# Reading a minibinder's interface with Mini-ribonuclease 3

A phenylalanine projects from a helix of Mini-ribonuclease 3, our target from an Oscillospiraceae bacterium. It marks the site addressed by an 82-residue helical minibinder.

Target sequence: MAETNQYNSLSLAFLGDAVYSLMVRERLIKDSGLSAGRLHKMSVESVNAAAQSEAMHRILPLLTEEENDVFRRARNSHPHHVPKNQETGDYHYATALEALFGYLYLEKKYDRLNELFEVIYSQR

Starting binder sequence: MEKERRLEELRREFEELIEFFIADFRYRERTARELIEEAKDPEDKEILREFLRWLRKRYAKLYELLIEVAEAEERRILRENQ

In silico complex, binder last:
């Protein structure tokens, strides 16, 4: 089992934010056809902290032990300057979603990424 | 007239989305390059370079998808009112 501390100098959340945002946007374009206003709005609303927190909560019951370790480490992390109005659990859960997707990307578990994403996307 | 209005709207919608995704890619690319510069471990630098290559490829795919969707809608509009 790969330990999350082996990626300590890499920002899992940075990587995962990109991975997750792309998966959302690619899927929205495929499913919705071209309507710039609708796609832009849905894209922004699907990747903000509240939406990511909701997505993380939906996949929590599905996580393996390894994935749970990543989730807990990321949720419990303390960025130095969390804005006060962002002290809710949403920020921590959103960061955890990003870290989880970044971790799975680094482990090249693309099928697992797609599996979890389908759960998130289908229940929107 | 209705056809021309819809084609112009489609073009504007496509341009707005492309500009949004280009700006998003440039932000992420800049951040990745900064992280590569700051990384001390050569293996971390290589992981980040591979990620940047992956990112470029995925955004290219995204642009291609947008083009395909826009072209399909353009053909649909042109057929409706001959």
């Amino acid at each position: 089992m790969a330990e999350t501390n082996q990626y300590n100098s890499l920002s899992l959340a940075f990587l995962g934010d990109a991975v997750y945002s792309l998966m959302v946007r690619e899927r929205l374009i495929k499913d919705s056809g071209l309507s710039a206003g609708r796609l832009h709005k849905m894209s922004v609303e699907s990747v903000n902290a509240a939406a990511q927190s909701e997505a993380m909560h939906r996949i929590l019951p599905l996580l393996t032990e390894e994935e749970n370790d990543v989730f807990r480490r990321a949720r419990n992390s303390h960025p130095h300057h969390v804005p006060k109005n962002q002290e809710t659990g949403d920020y921590h859960y959103a960061t955890a979603l990003e870290a989880l997707f970044g971790y799975l990307y680094l482990e090249k578990k693309y099928d697992r990424l797609n599996e979890l994403f389908e759960v998130i996307y289908s229940q929107r | 007239m209705e056809k021309e209005r819809r084609l112009e709207e489609l073009r504007r919608e496509f341009e707005e989305l492309i500009e949004f995704f280009i700006a998003d890619f440039r932000y992420r690319e800049r951040t990745a390059r900064e992280l590569i510069e700051e990384a001390k471990d050569p293996e971390d630098k290589e992981i980040l370079r591979e990620f940047l290559r992956w990112l470029r490829k995925r955004y290219a795919k995204l642009y291609e998808l947008l083009i395909e969707v826009a072209e399909a809608e353009e053909r649909r509009i042109l057929r409706e009112n001959q």

The phenylalanine is target F14. Binder helix 1 runs past it, as well as past target D17, R25 and A36. Binder helix 2 stretches from target L10, across L15, Y105 and L22, to I29 and L34.

All structures and binding effects here are computed, not measured. Each candidate is compared with the parent, the best design so far, which is initially the starting binder. Mutations always refer to the binder.

## 1. F21R, L48M and L66E

Binder F21 rests against target R25 and I29, binder L48 against target L10, and binder L66 against target I29. With all three mutated, the candidate ranks worse.

The new R21 finds no lasting partner, M48 moves to target L15, and E66 only grazes target R25 and I29. Replacing two nonpolar neighbors of I29 with charges probably costs hydrophobic contact, although the mutations cannot be judged separately.

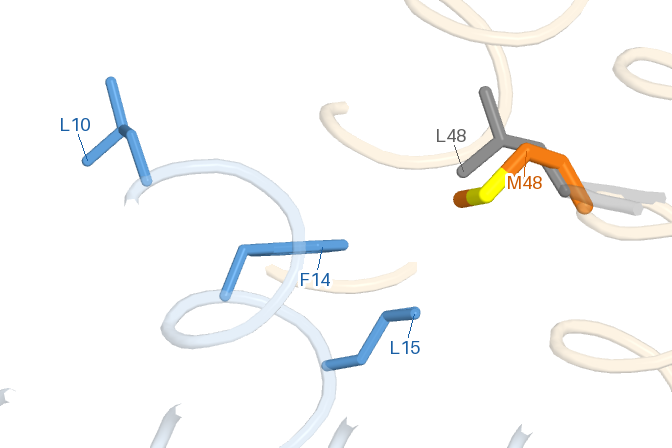
L48M beside target L10, F14 and L15, with the old side chain in gray, the new one in orange and target residues in blue. Dashes in these pictures mark polar contacts in a single prediction; a bond that most other predictions lack is treated as absent in the text.

## 2. R28K, L48F and E50I

Binder R28 forms a salt bridge with target D17, touches A18 and lies near the like-charged R25. Binder L48 contacts target L10, while binder E50 brushes target Y105. This combination ranks far worse.

The lysine stays near target A18 and R25 but loses the bridge, so it may suffer repulsion without compensation. Binder F48 trades target L10 for S11, and I50 remains marginal. Arginine's longer reach plausibly suits target D17, but the change at 48 could also contribute.

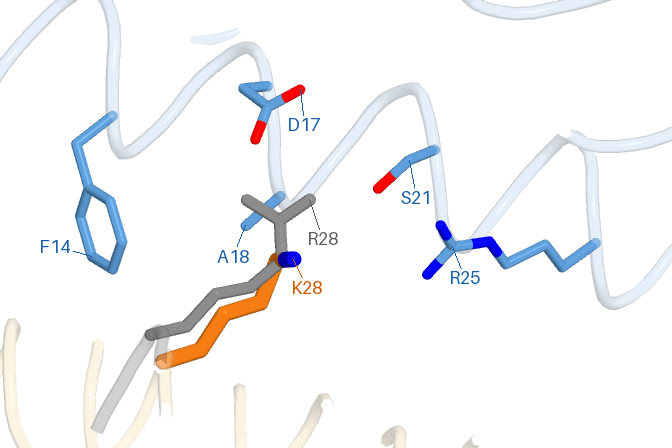
R28K with target F14, D17, A18, S21 and R25.

## 3. L17T, R28A and A32M

In the parent, binder L17 lies against target A36 and L39, binder R28 pairs with target D17, and binder A32 touches target F14. The candidate ranks far below the parent.

Threonine hydrogen-bonds to the backbone of target A36 but gives up L39. Methionine keeps the contact with target F14, while alanine at 28 loses hold of the target. The missing D17 bridge, shared with candidate 2, is a reasonable suspect.

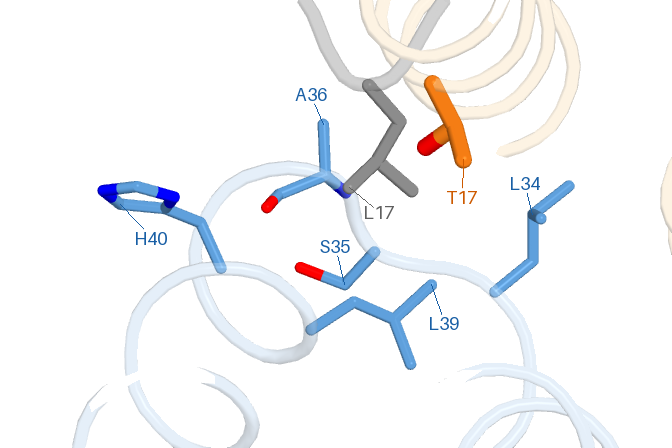
L17T with target L34, S35, A36, L39 and H40.

## 4. F51A

Binder F51, on helix 2, sits among target F14, L15, A18 and Y105. Cutting it back to alanine gives a design that ranks far worse.

Of those partners, only L15 remains. Binder L48 and W54 pick up target F14 and A18, respectively, but apparently cannot substitute for the ring. This single mutation suggests that the hydrophobic hollow needs a large side chain to fill it.

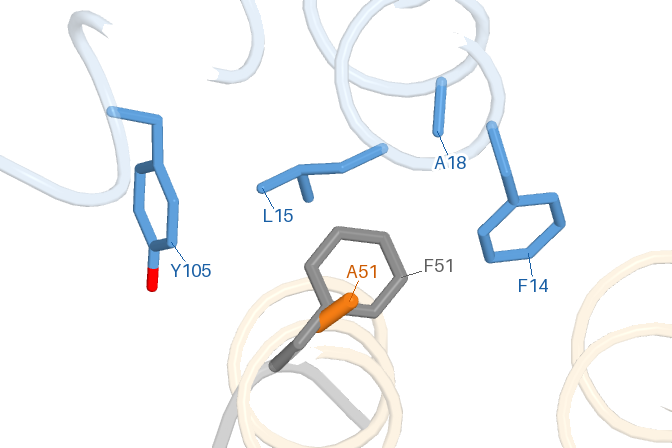
F51A with target F14, L15, A18 and Y105.

## 5. F20E, A32W and F51R

Binder F20 leans on target R25 and H40, binder A32 meets target F14, and binder F51 fills the hollow beside it. The result ranks far worse than the parent.

The binder can no longer be placed reliably, so there are no new contacts to interpret. Arginine in a nonpolar hollow is a likely problem, though tryptophan's bulk or the loss of the ring at 20 may add to it.

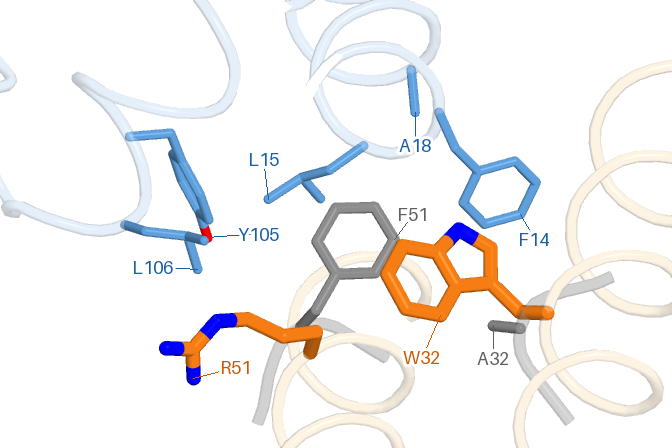
F51R and A32W with target F14, L15, A18, Y105 and L106.

## 6. E13W, D44E and L62F

Binder E13 skims target L34 and A36. Binder D44 hydrogen-bonds to target S9 and touches L10, and binder L62 contacts target E26 and I29. Together, the mutations rank far worse.

Binder W13 reaches target A36 and L39, and F62 adds target R25, but E44 disengages. Binder L17 also loses target L39, and binder F51 loses target A18. The larger side chains may be unsettling the existing fit: a new contact is not necessarily a gain.

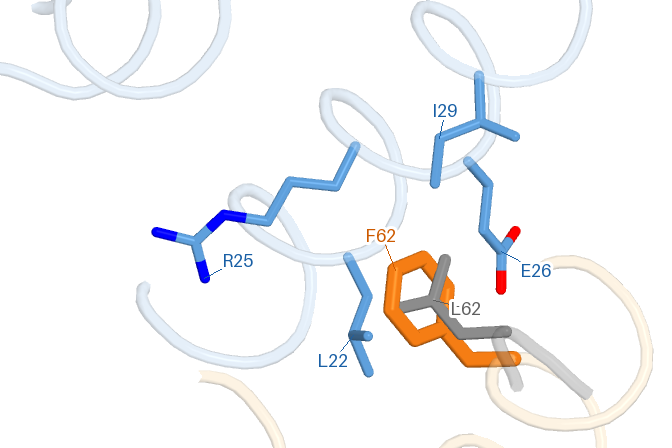
L62F with target L22, R25, E26 and I29.

## 7. L10V, W54I and L66V

Binder L10 hardly reaches target L34, binder W54 spans target V19, L22 and Y105, and binder L66 meets target I29. Again the candidate ranks far worse.

Isoleucine at 54 retains only target Y105. Binder V10 has no persistent contact, and V66 still reaches target I29. Losing tryptophan's broad face is the likeliest explanation, since isoleucine is hydrophobic but covers much less surface.

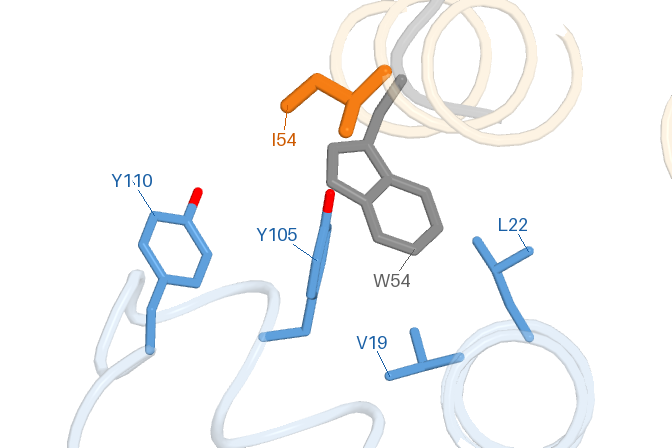
W54I with target V19, L22, Y105 and Y110.

## 8. F51D

Here aspartate replaces the binder ring that lies among target F14, L15, A18 and Y105. The design ranks far worse, and its placement on the target is uncertain.

Aspartate would leave the hollow underfilled and bury a charge away from water. With alanine and arginine also faring badly, the consistent inference is that position 51 needs both bulk and nonpolar character.

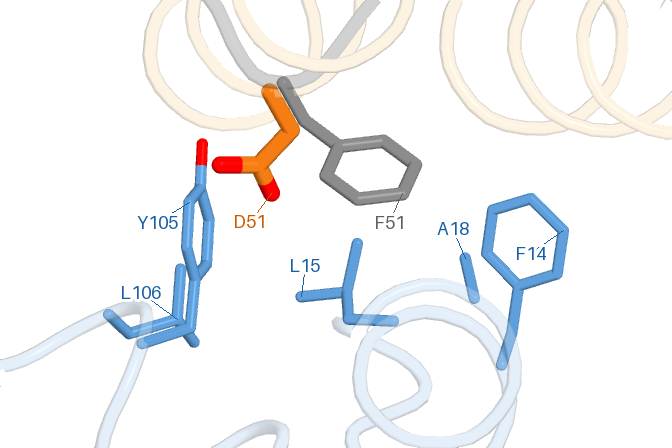
F51D laid onto the parent's pose, with target F14, L15, A18, Y105 and L106.

## 9. A32L

Binder A32 offers only a methyl group to target F14. With leucine in its place, the candidate ranks better and becomes the parent.

Leucine touches the same ring and probably covers more of it. Elsewhere, binder F51 gains target V19 and binder L17 gains target H40, while binder L65 loses target I29. Methionine and tryptophan at 32 came with other mutations, so their poor results do not show that this position must stay small.

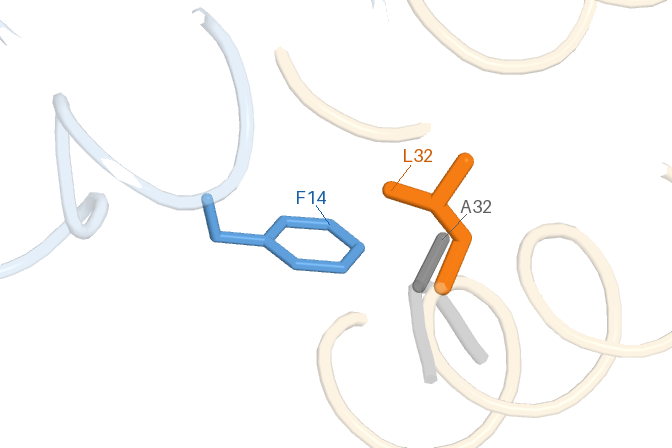
A32L beside target F14.

## 10. I47V, E50D and A70Y

In the new parent, binder I47 touches target L10, binder E50 forms a salt bridge with target K108, and binder A70 stands clear of the target. This candidate ranks worse.

Valine loses target L10 and only brushes L106, aspartate drops the bridge, and tyrosine finds no steady partner. The first two mutations each remove a carbon while preserving the chemistry, so lost reach is a possible cause, though neither is tested alone.

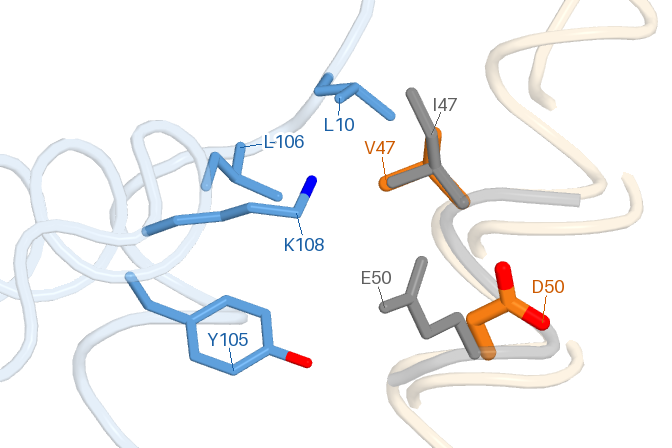
I47V and E50D with target L10, Y105, L106 and K108.

## 11. A70Y

Now the mutation at binder A70, which has no regular contact with the target, is made alone. It ranks worse than the parent.

This time tyrosine reaches target L34, and nearby contacts rearrange. Binder F14, on helix 1, shifts from target A36 to L34, and binder L17 exchanges target H40 for L34. The contacts do not clearly explain the decline, but tyrosine could account for some or all of candidate 10's result.

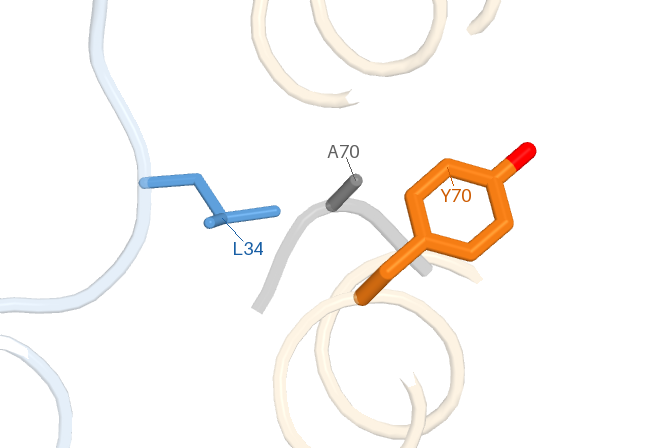
A70Y beside target L34.

## 12. D24W

Binder D24 makes a salt bridge with target R25. Tryptophan here ranks far worse, leaving no dependable model of the complex.

The mutation removes a charge partner and introduces a large ring facing the target helix. Either crowding or the lost pairing could be responsible, and this candidate cannot distinguish them.

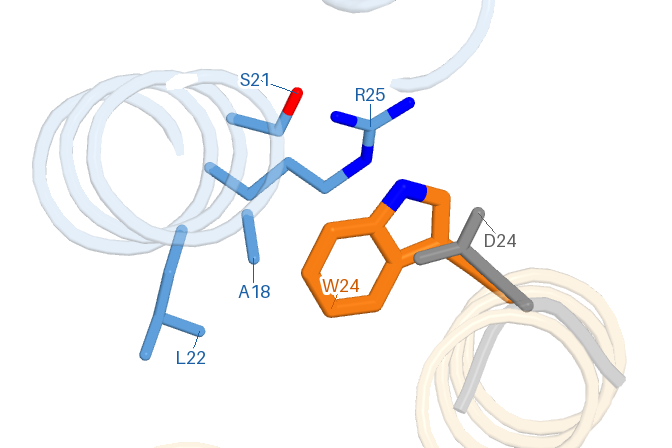
D24W with target A18, S21, L22 and R25.

## 13. F14Y

The binder's own F14 rests against target A36. As tyrosine it ranks about the same, and the parent is kept.

The ring still meets target A36. The added hydroxyl seems to be accommodated without finding a useful partner.

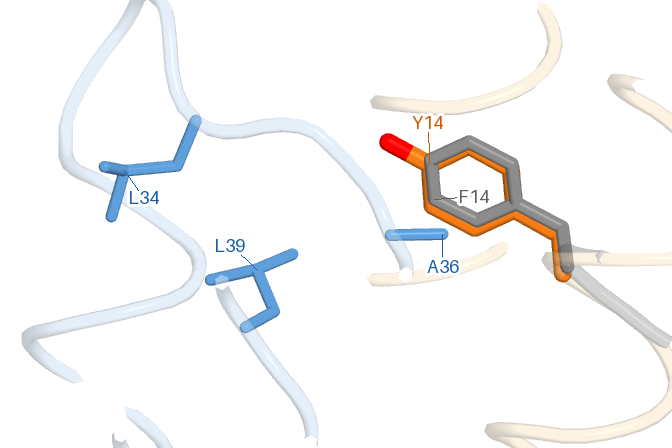
Binder mutation F14Y with target L34, A36 and L39.

## 14. F14L, I47F and L62H

Binder F14 contacts target A36, binder I47 contacts target L10, and binder L62 lies across target R25, E26 and I29. The three mutations together rank far worse.

Leucine at 14 falls away from the target, and F47 leaves target L10 for L15, Y105 and L106. Histidine at 62 gains target L22 but loses I29. Although binder K61 forms a new salt bridge with target E26, it apparently cannot offset the altered hydrophobic fit. No one mutation can be singled out.

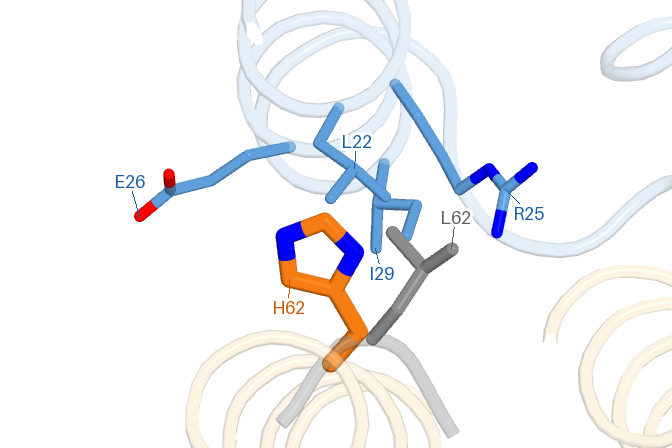
L62H with target L22, R25, E26 and I29.

## 15. D44W

At one end of the interface, binder D44 hydrogen-bonds to target S9 and touches L10. Switching to tryptophan leaves the ranking essentially unchanged, and the parent stays.

The ring settles against target Y7, S11 and L15, perhaps making up for the hydrogen bond with new surface contact. This also weakens the case against D44E in candidate 6, since the S9 bond appears replaceable.

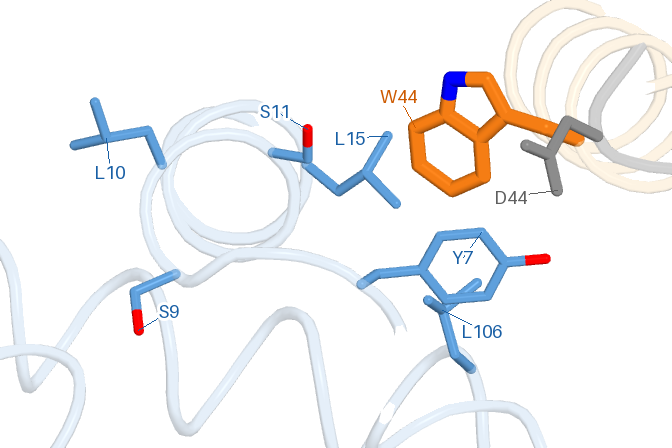
D44W with target Y7, S9, L10, S11, L15 and L106.

## 16. L17V, F21D and L66V

In this parent, binder L17 touches target L39 and H40, binder F21 touches target R25 and S43, and binder L66 touches target I29. The candidate ranks better, so all three mutations are carried forward.

Binder D21 now forms a salt bridge with target R25, while binder D24 loses its own. Binder V17 meets target L34, A36 and L39, and V66 adds target L34 to I29. Binder E13 gains a hydrogen bond to the backbone of target A36, and binder F14 moves to target L34.

Smaller side chains may let this end of the binder nestle against the target loop. An acid also suits target R25 in a way that candidate 1's arginine would not. Still, the credit belongs to the set, and L66V also appeared in candidate 7, which ranked far worse.

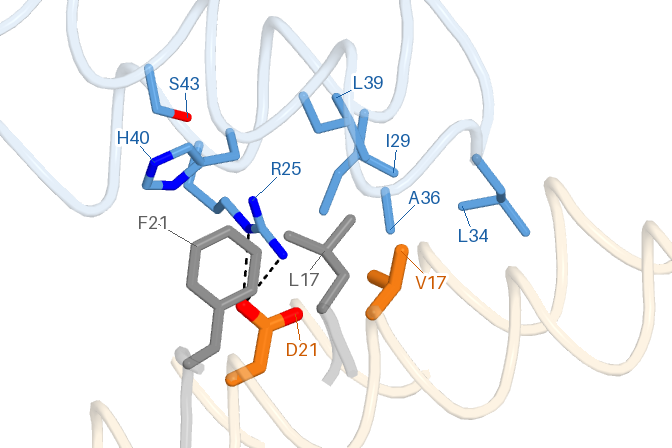
L17V and F21D with target R25, I29, L34, A36, L39, H40 and S43.

## 17. F20P

Binder F20 lies along target R25, in the middle of helix 1. Proline at this position ranks worse.

Its side chain makes no sustained contact. Binder E16 loses target A36, and the distant binder D44 loses target S9 and L10, although binder V17 gains a backbone hydrogen bond to target R25. Proline lacks the amide hydrogen that a helix needs, so distortion may compound the loss of the aromatic ring.

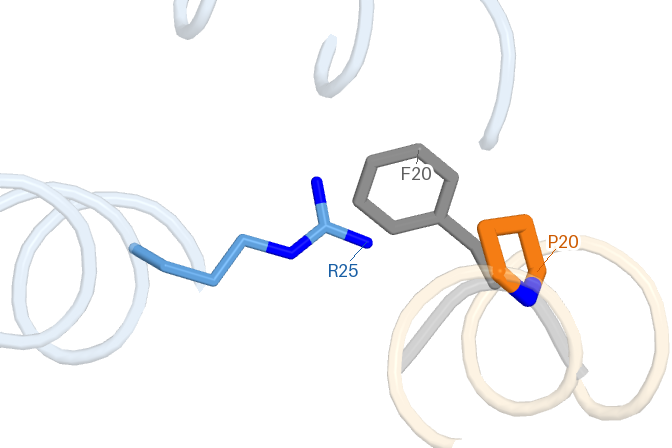
F20P beside target R25.

## 18. E13D

Binder E13 touches target S35 and hydrogen-bonds to the backbone of A36. The shorter acid ranks about level with the parent and is not adopted.

Aspartate preserves both interactions and adds target L34, while binder L62 loses target I29. Either acid seems able to reach this stretch of backbone.

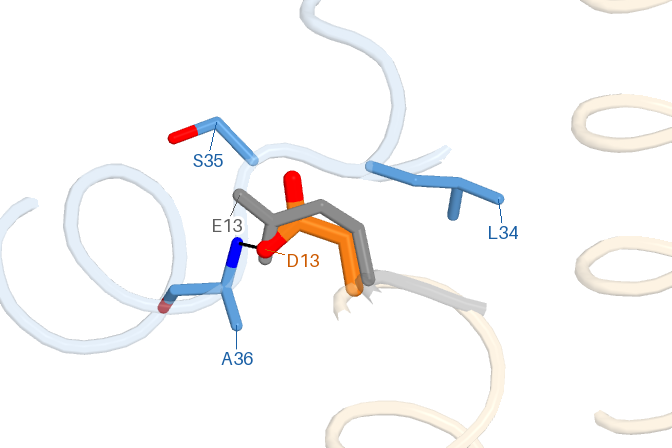
E13D with target L34, S35 and A36.

## 19. D44W

This mutation returns on the current parent, where binder D44 still engages target S9 and L10. The ranking hardly moves, and the parent is retained.

Tryptophan lies against target S11 and L15. Binder I47 and L48 both lose target L10, with I47 turning to target Y7. As before, one set of contacts seems to be exchanged for another of similar value.

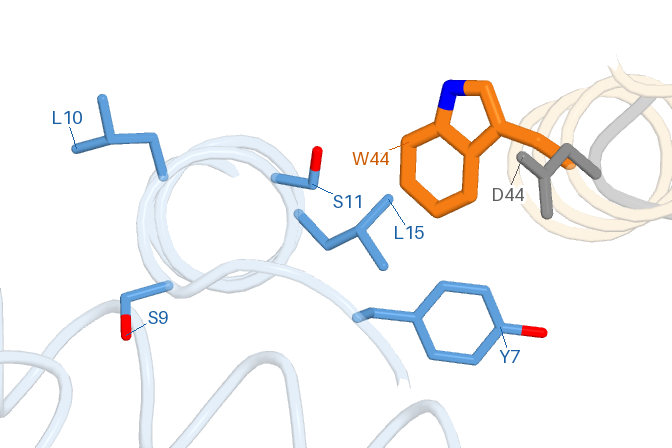
D44W with target Y7, S9, L10, S11 and L15.

## What this target wants from a binder

The best design overall is candidate 16, which carries L17V, F21D, A32L and L66V. It ranks better than the starting binder, and its interface is predicted with confidence.

Final binder sequence: MEKERRLEELRREFEEVIEFDIADFRYRERTLRELIEEAKDPEDKEILREFLRWLRKRYAKLYELVIEVAEAEERRILRENQ

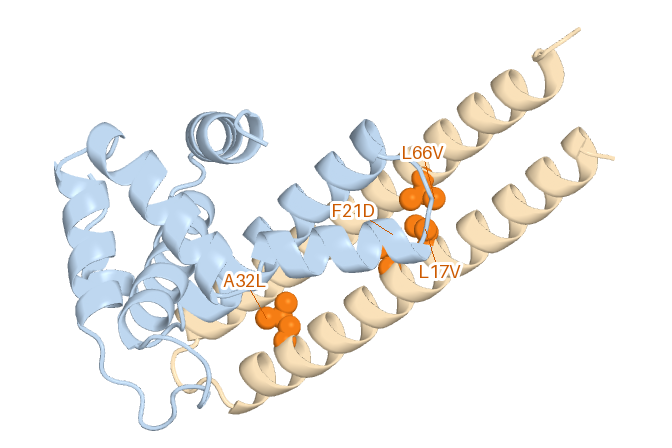
The final complex, with the target in pale blue, the binder in pale orange and side chains that differ from the start as orange spheres.

The predictions favor a hydrophobic core around target F14, L15, A18, V19 and Y105. The clearest evidence is for a large nonpolar ring at binder position 51 and for leucine over alanine at 32. Tryptophan at 54 extends this core, though its support comes from a combined mutation.

Beside the core, the favored design matches charges: binder R28 with target D17, binder D21 with target R25, and, at the rim, binder R58 and E50 with target E26 and K108. These pairs are not tested in isolation. Binder F20 also lies along target R25. Toward target I29, L34 and L39, the predictions favor aliphatic side chains, with valines at binder 17 and 66, introduced together with D21, and leucine kept at 62.

The edges allow some freedom: glutamate or aspartate at binder 13, phenylalanine or tyrosine at 14, and aspartate or tryptophan at 44. The predictions argue against a small or charged residue at 51, tryptophan at 24, proline at 20 and tyrosine at 70, and, less directly, against giving up the arginine at 28.